Nanobody swaps against a hemerythrin-like protein

A phenylalanine on a loop, near arginines and acidic side chains, marks this site on a hemerythrin-like domain-containing protein from Alphaproteobacteria. The binder is a nanobody, numbered sequentially rather than by an antibody scheme. All structures and outcomes here are model predictions, not experimental results.

Target: MMAISIQSKGFDMSNLTVSDVGVERFNKDHQRLLFYIEEFTRLSARFRLRTPFPDEWDQMDGIFVRLEKYTRVHFKEEEQAMAKRGYPTLPDHHAQHQQLINVLADLRLKVKRREFQAIGAVKSFLQEWITNHINHTDTQYGPYFKTETSRLSPQGRSESLSRFNRI

Starting binder: QVQLQESGGGSVQAGGSLRLSCVASGSGVSILPMDWYRQAPGKQRELVAGISSRGDTIYGDFVKGRFTISRDNAKNTVYLQMDSLKPEDTAVYYCAALGVTDYGTYNDYWGHGTQVTVSS

Backbone model:
């Protein structure tokens, strides 16, 4: 019997990497965002050789719904934490977050409208956008969190999990 | 973790019929969309037919109503009924389950292929 793990083509799923931003909670959030992006990318890999079935369009929309909700919560929490630490360019960081949310909403509409030609553009945007934002913008806030870690309450982990459970 | 096994290929005269089967085994196979592809020597692999777990179907343009895909989820088997066969249908036919996810990774699973030969 032939091996069941034979790869059919060099699909570029595992090239997504993100930098350590210096805050473990946000590093975990970034890994979760990558998980949703990878989920979309895996599903879209089916469509190199055929168009999506109706339920596959619905699956893509469901991934977008979860990604959008998670992103909004994550950005809000980043900005609140940065504000507590006096991050000097928070308004610029917030503006990048709003731009990214707006583009994500526009791309989701293309998926809801089942615009097949848009699937490649959506994949490219998700892969490039999140890694570039994290790697070039989020990595700048890490130094502002190092002086605060000795004073933080130990209870933040369970509150964090609680708010994601509502999604 | 998914294994696909085709059967039913062979030789037939133009105008004849064949029924291909693909048995899937492994975790979660009953919820997978399943496809048939074909590849003739020197040509690119092309979609013949696909079927979702709910029974929605798609067909390659060249099929023109001659082939029918179906599935029996109780047996984890997908069928391709091929009628009105033409010499141009001569190819290796592959069963596939593409983009199957497993613990943060994904794999494409292909059967070994079954030869269909249509003589004029």
């Amino acid at each position: 019997m032939m091996a069941i793990s034979i790869q059919s083509k060099g699909f570029d799923m595992s090239n997504l990497t993100v930098s350590d931003v210096g805050v473990e909670r946000f590093n975990k959030d970034h890994q979760r965002l990558l998980f949703y992006i990878e989920e979309f990318t895996r599903l879209s890999a089916r469509f190199r050789l055929r168009t999506p079935f109706p339920d596959e369009w619905d699956q893509m929309d469901g991934i977008f719904v979860r990604l959008e909700k998670y992103t909004r919560v994550h950005f809000k929490e980043e900005e609140q934490a940065m504000a507590k630490r006096g991050y000097p360019t928070l308004p610029d960081h917030h503006a990048q977050h709003q731009q990214l949310i707006n583009v994500l909403a526009d791309l989701r509409l293309k998926v809801k409208r089942r615009e097949f030609q848009a699937i490649g553009a959506v994949k490219s945007f998700l892969q490039e956008w999140i890694t570039n934002h994290i790697n070039h913008t989020d990595t700048q806030y890490g130094p502002y969190f190092k002086t605060e870690t000795s004073r933080l309450s130990p209870q933040g982990r369970s509150e964090s999990l609680s708010r994601f459970n509502r999604i | 973790q998914v294994q696909l096994q085709e059967s039913g290929g062979g030789s037939v005269q133009a105008g004849g019929s064949l029924r291909l089967s693909c048995v899937a085994s492994g975790s979660g196979v009953s919820i997978l969309p399943m496809d048939w592809y074909r590849q003739a020597p020197g040509k690119q692999r092309e979609l013949v037919a696909g079927i979702s777990s709910r029974g929605d179907t798609i067909y390659g343009d060249f099929v023109k109503g001659r082939f029918t895909i179906s599935r029996d989820n109780a047996k984890n088997t997908v069928y391709l009924q091929m009628d009105s066969l033409k010499p141009e249908d001569t190819a290796v036919y592959y069963c596939a389950a593409l983009g199957v996810t497993d613990y943060g990774t994904y794999n494409d699973y292909w059967g070994h292929g079954t030869q269909v030969t249509v003589s004029s």

Each mutant is built on the baseline, the best design so far. Swapped residues belong to the binder, and the residues they touch to the target.

Mutant 1. Ile58→Lys + Asp102→Ser. Ile58 in CDR2 rests against target Arg50 and Phe53, while Asp102 in CDR3 has no steady partner. Predicted binding shows a large gain over the starting design. Lys58 keeps Phe53 and hydrogen-bonds to Thr51, plausibly because its long stem can cover the ring while its tip reaches a polar group. Ser102 stays unengaged. The pose shifts, and binder Asp35 gains a salt bridge to target Arg46. Neither swap can be credited alone, and both enter the baseline.

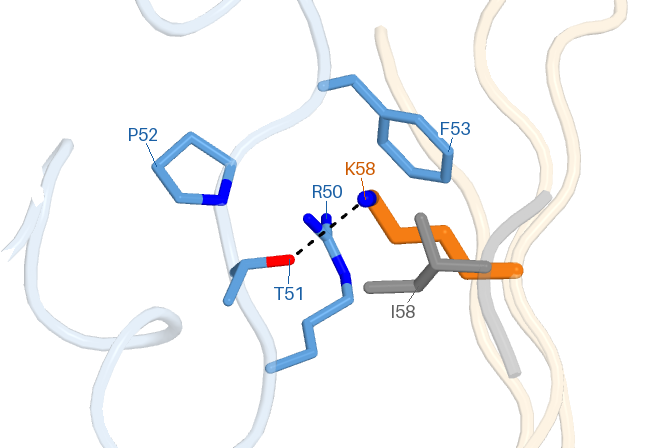
Ile58→Lys beside target Arg50, Thr51, Pro52 and Phe53, with the old side chain gray, the new one orange and target residues blue. Dashes in these pictures mark polar contacts in a single prediction; the text follows the consensus of the predictions, so the two can differ.

Mutant 2. Asp35→Asn + Asp108→Phe. Asp35 in CDR1 forms salt bridges with Arg46 and Arg50, and Asp108 in CDR3 with Arg46. Following these swaps, the complex shows severely impaired predicted binding. No reliable pose emerges, probably because the arginines lose both acidic partners.

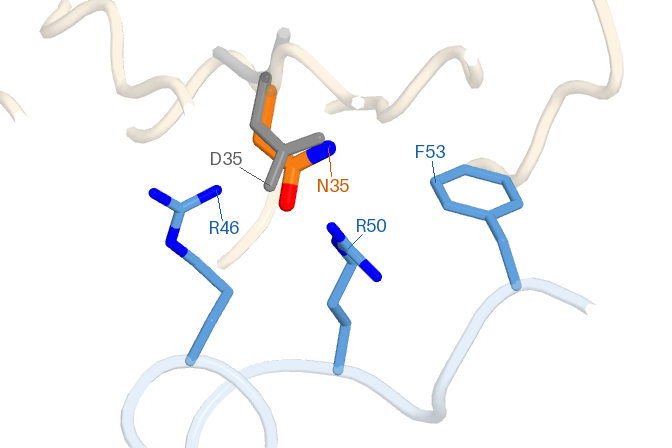
Asp35→Asn laid onto the baseline pose, near target Arg46, Arg50 and Phe53.

Mutant 3. Lys58→Asn + Tyr109→Glu. Lys58 engages Thr51 and Phe53, and Tyr109 in CDR3 grazes Arg46. This binder should bind far less avidly than the baseline. Its placement is uncertain, so contacts cannot show which swap is responsible.

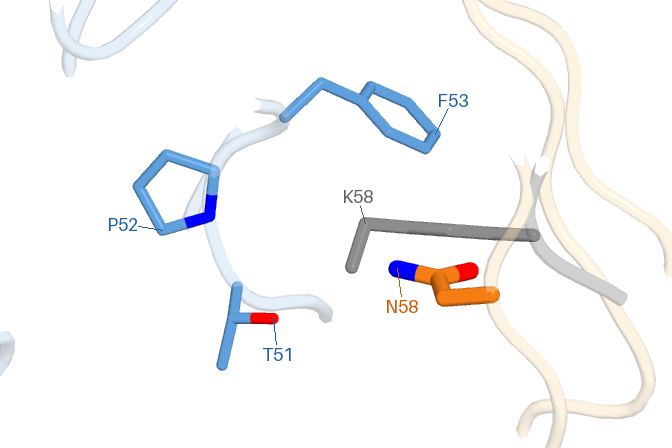
Lys58→Asn with target Thr51, Pro52 and Phe53.

Mutant 4. Gly50→Trp + Ile51→Met. Both CDR2 residues only brush Phe53. The computed result for binding is a large loss relative to the baseline. The model finds no convincing pose, and tryptophan may simply not fit where glycine sat.

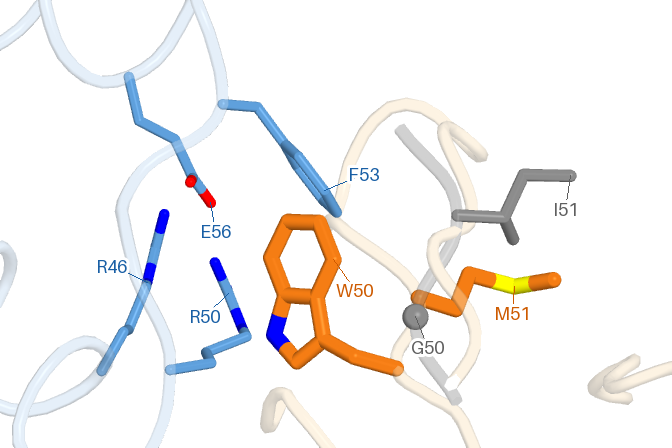
Gly50→Trp + Ile51→Met near target Arg46, Arg50, Phe53 and Glu56.

Mutant 5. Leu32→Phe + Ala96→Tyr. Leu32 in CDR1 has no lasting contact, and Ala96 in CDR3 grazes Arg46. With these swaps, the modelled complex shows impaired binding. Phe32 brushes Gln59 and Tyr96 hydrogen-bonds to Arg46, but binder Tyr37 and the Ala97 backbone lose that arginine. A larger residue at 96 may disturb an already well-filled spot.

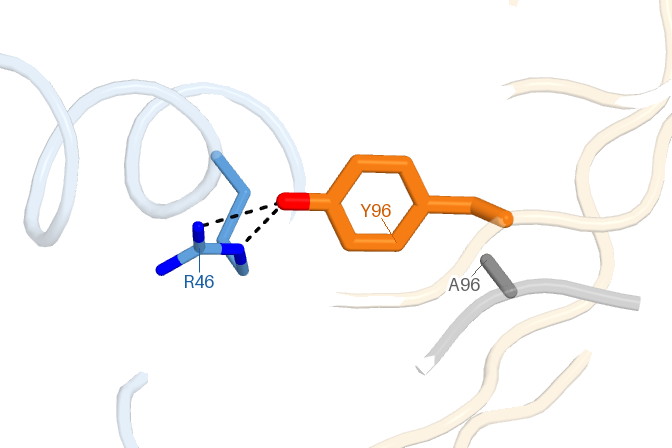
Ala96→Tyr beside target Arg46.

Mutant 6. Ser52→Ala + Tyr106→Arg. Ser52 in CDR2 lies against Phe53. Tyr106 in CDR3 contacts Leu43, Gln59 and Ile63, hydrogen-bonding to Gln59 and, through a backbone bond, to Glu39. The mutant should bind less avidly than the baseline. Ala52 keeps Phe53. Arg106 retains Leu43 and forms a salt bridge with Glu39, but gives up Gln59 and Ile63 and approaches positive Arg66. This partly hydrophobic patch seems to suit a ring better than a charge.

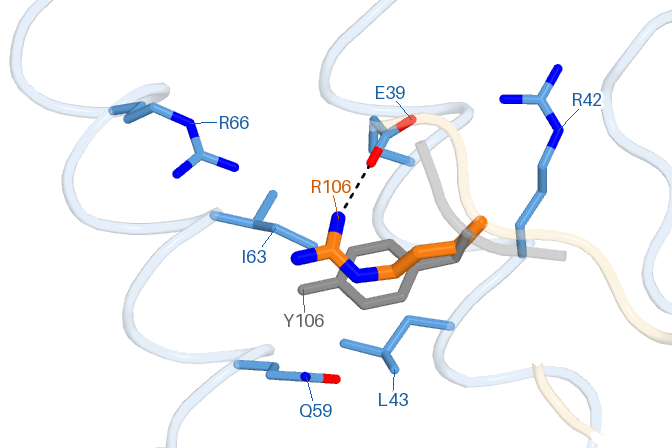
Tyr106→Arg among target Glu39, Arg42, Leu43, Gln59, Ile63 and Arg66.

Mutant 7. Gly104→Leu + Tyr106→Asp. Gly104 in CDR3 skims Glu39, and Tyr106 covers the Leu43 patch. Computed binding registers a loss against the baseline. In a shifted pose, Leu104 grazes Phe35, Asp106 meets Phe11, and binder Asp35 loses its bridge to Arg46. Removing the tyrosine is again a plausible cause.

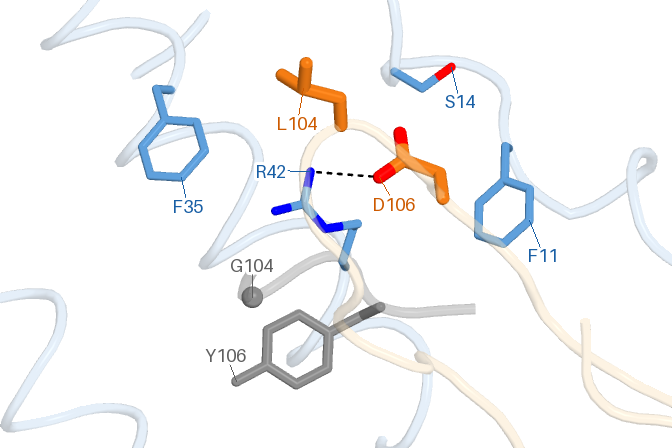
Gly104→Leu + Tyr106→Asp near target Phe11, Ser14, Phe35 and Arg42, with the old binder laid onto the new pose.

Mutant 8. Tyr103→Leu + Tyr109→Ser. Of these CDR3 tyrosines, Tyr103 has no steady partner and Tyr109 just reaches Arg46. After the swaps, predicted binding is greatly impaired. Neither new residue engages the target, the pose moves, and binder Asp35 and Tyr37 lose Arg46. Both mutants lacking Tyr109 fare very poorly, suggesting that it supports the loop's shape.

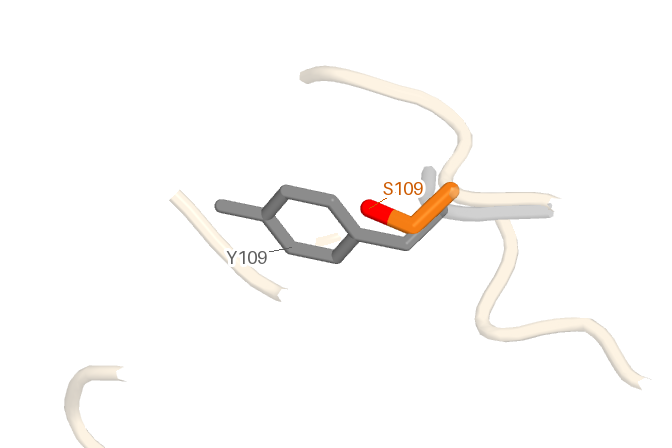
Tyr109→Ser with the old binder laid onto the new pose and no target residue close enough to draw.

Mutant 9. Asp35→Arg + Asp56→Asn. Asp35 pairs with Arg46 and Arg50, and Asp56 in CDR2 leans on Phe53. This binder is expected to bind far less avidly than the baseline. No dependable pose appears, consistent with repulsion when a positive charge faces two arginines.

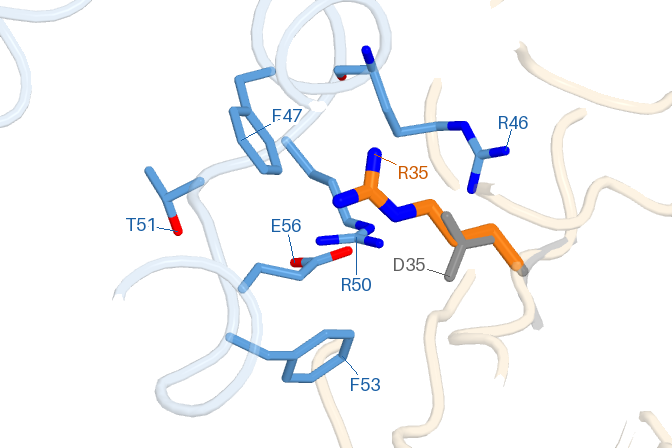
Asp35→Arg laid onto the baseline pose, near target Arg46, Arg50, Phe53 and Glu56.

Mutant 10. Asp35→Gly + Asp108→Ala. Both aspartates bridge to Arg46, and Asp35 also to Arg50. The prediction for binding is a large loss relative to the baseline. The pose is again unresolved. Small replacements do no better than those in mutant 2, pointing to lost charge rather than crowding.

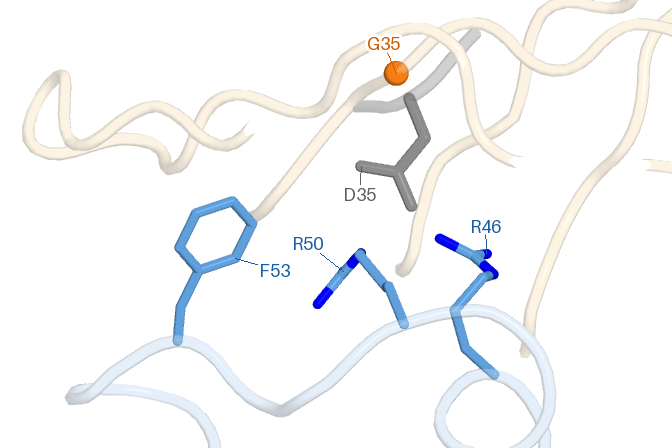
Asp35→Gly laid onto the baseline pose, near target Arg46, Arg50 and Phe53.

Mutant 11. Lys58→His + Thr105→Ser. Lys58 contacts Thr51 and Phe53, while Thr105 in CDR3 brushes Phe35 and Glu39. Following the swaps, the computed complex shows impaired binding. His58 lies against Arg50 and Phe53 without the Thr51 bond, and Ser105 grazes Glu39. The pose shifts, costing binder Tyr37 and Ala97 their hold on Arg46, which may explain the decline.

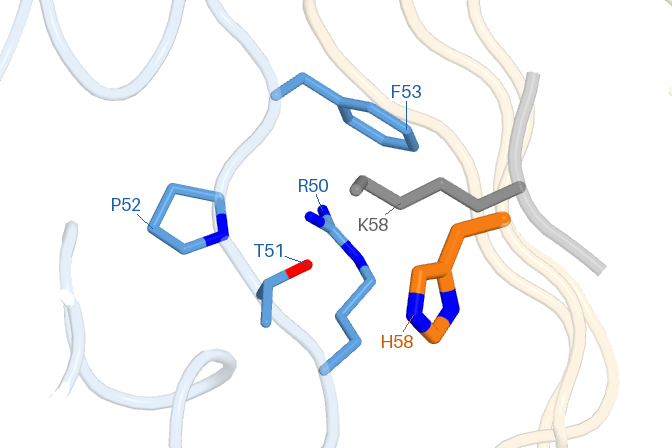
Lys58→His with target Arg50, Thr51, Pro52 and Phe53.

Mutant 12. Pro33→Ser + Lys58→Ala. Pro33 in CDR1 sits against Phe53 and Glu56, and Lys58 against Phe53 with its bond to Thr51. The mutant should bind about as avidly as the baseline. Both new residues keep Phe53, and Ser33 hydrogen-bonds to Arg50 and Glu56, perhaps offsetting the lost Thr51 bond. The baseline stays unchanged.

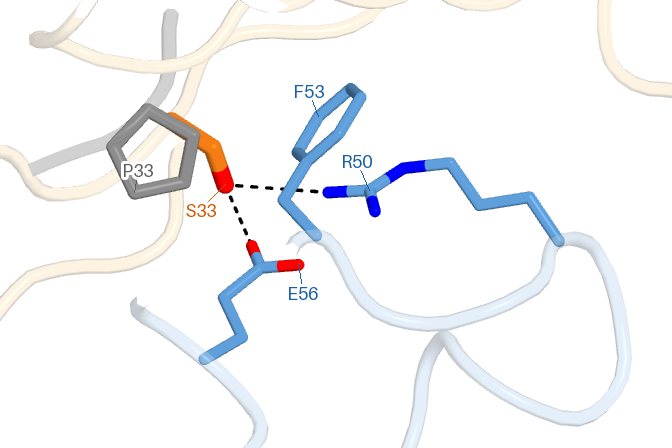
Pro33→Ser with target Arg50, Phe53 and Glu56.

Mutant 13. Thr57→Glu + Thr105→Gly. Thr57 in CDR2 skims Phe53, and Thr105 skims Phe35 and Glu39. Modelled binding comes out as a loss against the baseline. Glu57 still grazes Phe53 and Gly105 brushes Arg42. In the shifted pose, binder Asp35 loses its Arg46 bridge and binder Asp56 nears target Asp55, both likely electrostatic costs.

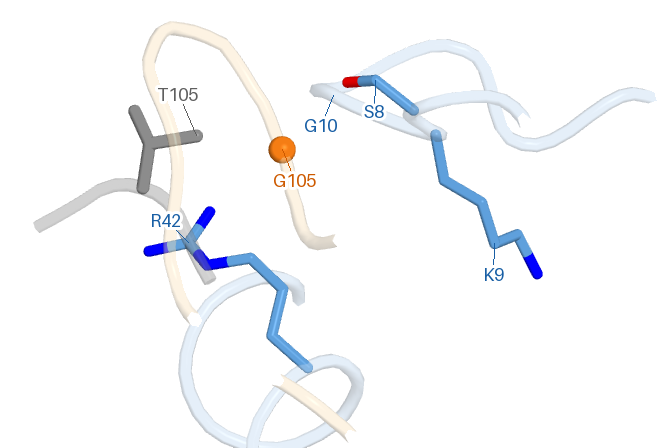
Thr105→Gly near target Ser8, Lys9, Gly10 and Arg42, with the old binder laid onto the new pose.

Mutant 14. Leu98→Phe + Asp108→Gln. Leu98 in CDR3 lightly touches Leu43, Arg46 and Glu56, and Asp108 bridges to Arg46. With these swaps, predicted binding is impaired. Phe98 presses against Arg46, and both new residues meet Phe11 as the pose shifts. These contacts apparently cannot repay the loss of Arg46's bridges to binder positions 35 and 108.

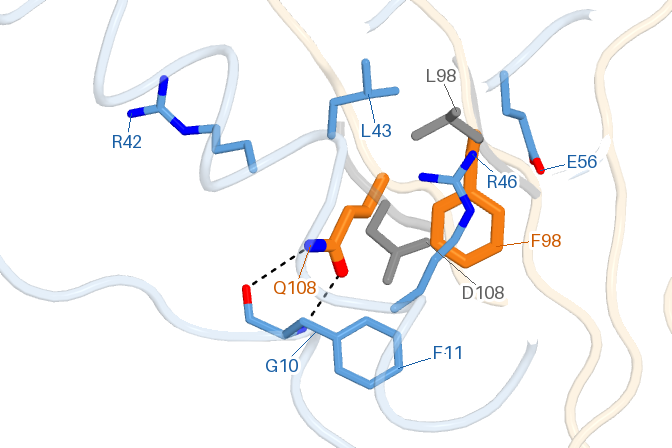
Leu98→Phe + Asp108→Gln near target Gly10, Phe11, Arg42, Leu43, Arg46 and Glu56.

Mutant 15. Pro33→Thr + Asp108→Ser. Pro33 rests on Phe53 and Glu56, and Asp108 pairs with Arg46. This binder should bind more avidly than the baseline. The pose adjusts, with Thr33 keeping proline's contacts and adding hydrogen bonds to Arg50 and Glu56, while Ser108 hydrogen-bonds to Arg46. A hydroxyl can both donate and accept, which probably suits the opposite charges facing position 33. Charge at 108 appears dispensable with Asp35 present. Both swaps join the baseline.

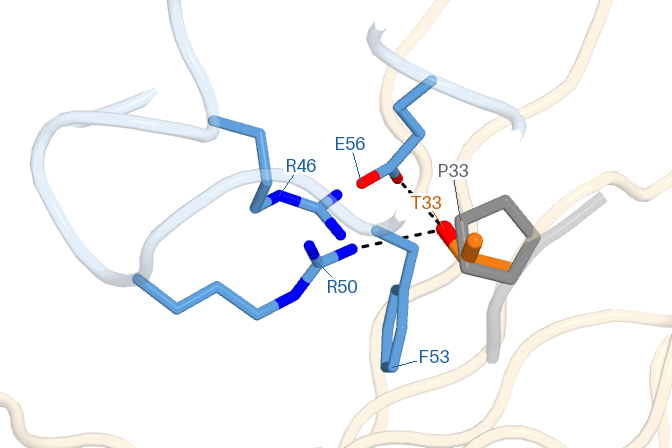
Pro33→Thr with target Arg46, Arg50, Phe53 and Glu56.

Mutant 16. Thr33→Ser + Tyr103→Gly. Thr33 bonds to Arg50 and Glu56 and touches Phe53, while Tyr103 has no regular contact. The computed result for binding is a gain over the baseline. Ser33 preserves both bonds and the Phe53 contact, and Gly103 remains unengaged. Binder Arg54 picks up Asp55 and binder Leu98 settles against Arg46, though the contacts do not reveal which swap helps. Both are carried forward.

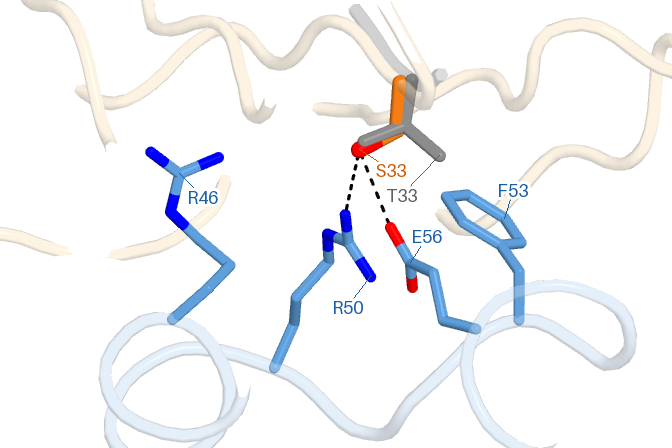
Thr33→Ser with target Arg46, Arg50, Phe53 and Glu56.

Mutant 17. Ile51→Phe + Ala96→Asp. Ile51 grazes Phe53, and Ala96 grazes Arg46. Following these swaps, the modelled complex shows impaired binding. Phe51 still only brushes Phe53. Asp96 forms a salt bridge with Arg46, but binder framework Trp110 loses Leu49. As in mutant 5, a new bond from position 96 brings no net benefit, possibly through crowding.

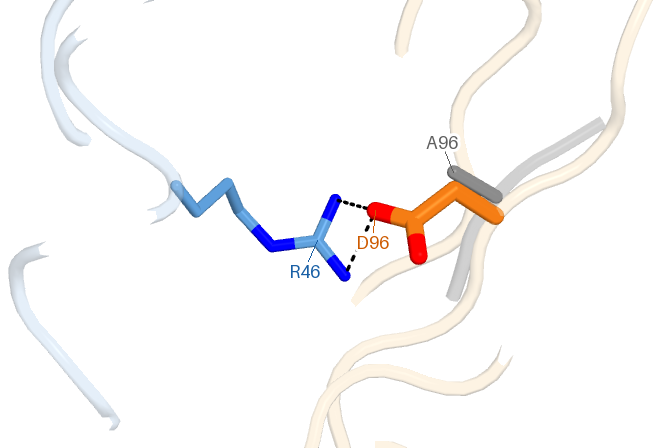
Ala96→Asp beside target Arg46.

The best design overall is mutant 16, carrying Pro33→Ser + Ile58→Lys + Asp102→Ser + Tyr103→Gly + Asp108→Ser. Its interface is modelled confidently, and its predicted binding is far better than the starting design's.

Final binder: QVQLQESGGGSVQAGGSLRLSCVASGSGVSILSMDWYRQAPGKQRELVAGISSRGDTKYGDFVKGRFTISRDNAKNTVYLQMDSLKPEDTAVYYCAALGVTSGGTYNSYWGHGTQVTVSS

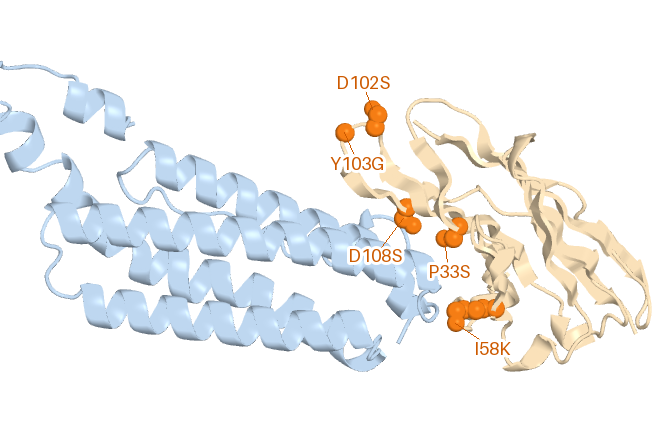
The final complex, with the target pale blue, the binder pale orange and side chains differing from the start as orange spheres.

The predictions favor an acid at binder position 35 facing target Arg46 and Arg50, with small hydroxyl side chains at 33, for Arg50 and Glu56, and at 108, for Arg46. Binder Ser33, Ser52, Asp56 and Lys58 surround target Phe53, with the lysine also reaching Thr51. Tyrosine at 106 suits the target's Leu43, Gln59 and Ile63 patch, while binder Leu98 and framework Tyr37, Leu47 and Trp110 supply further packing.

The predictions disfavor replacing binder Asp35 or Tyr109, placing a charge at 106, or enlarging Gly50 or Ala96, although all of these are inferred from paired swaps. Above all, they favor keeping Asp35 paired with both target arginines over gaining new contacts elsewhere.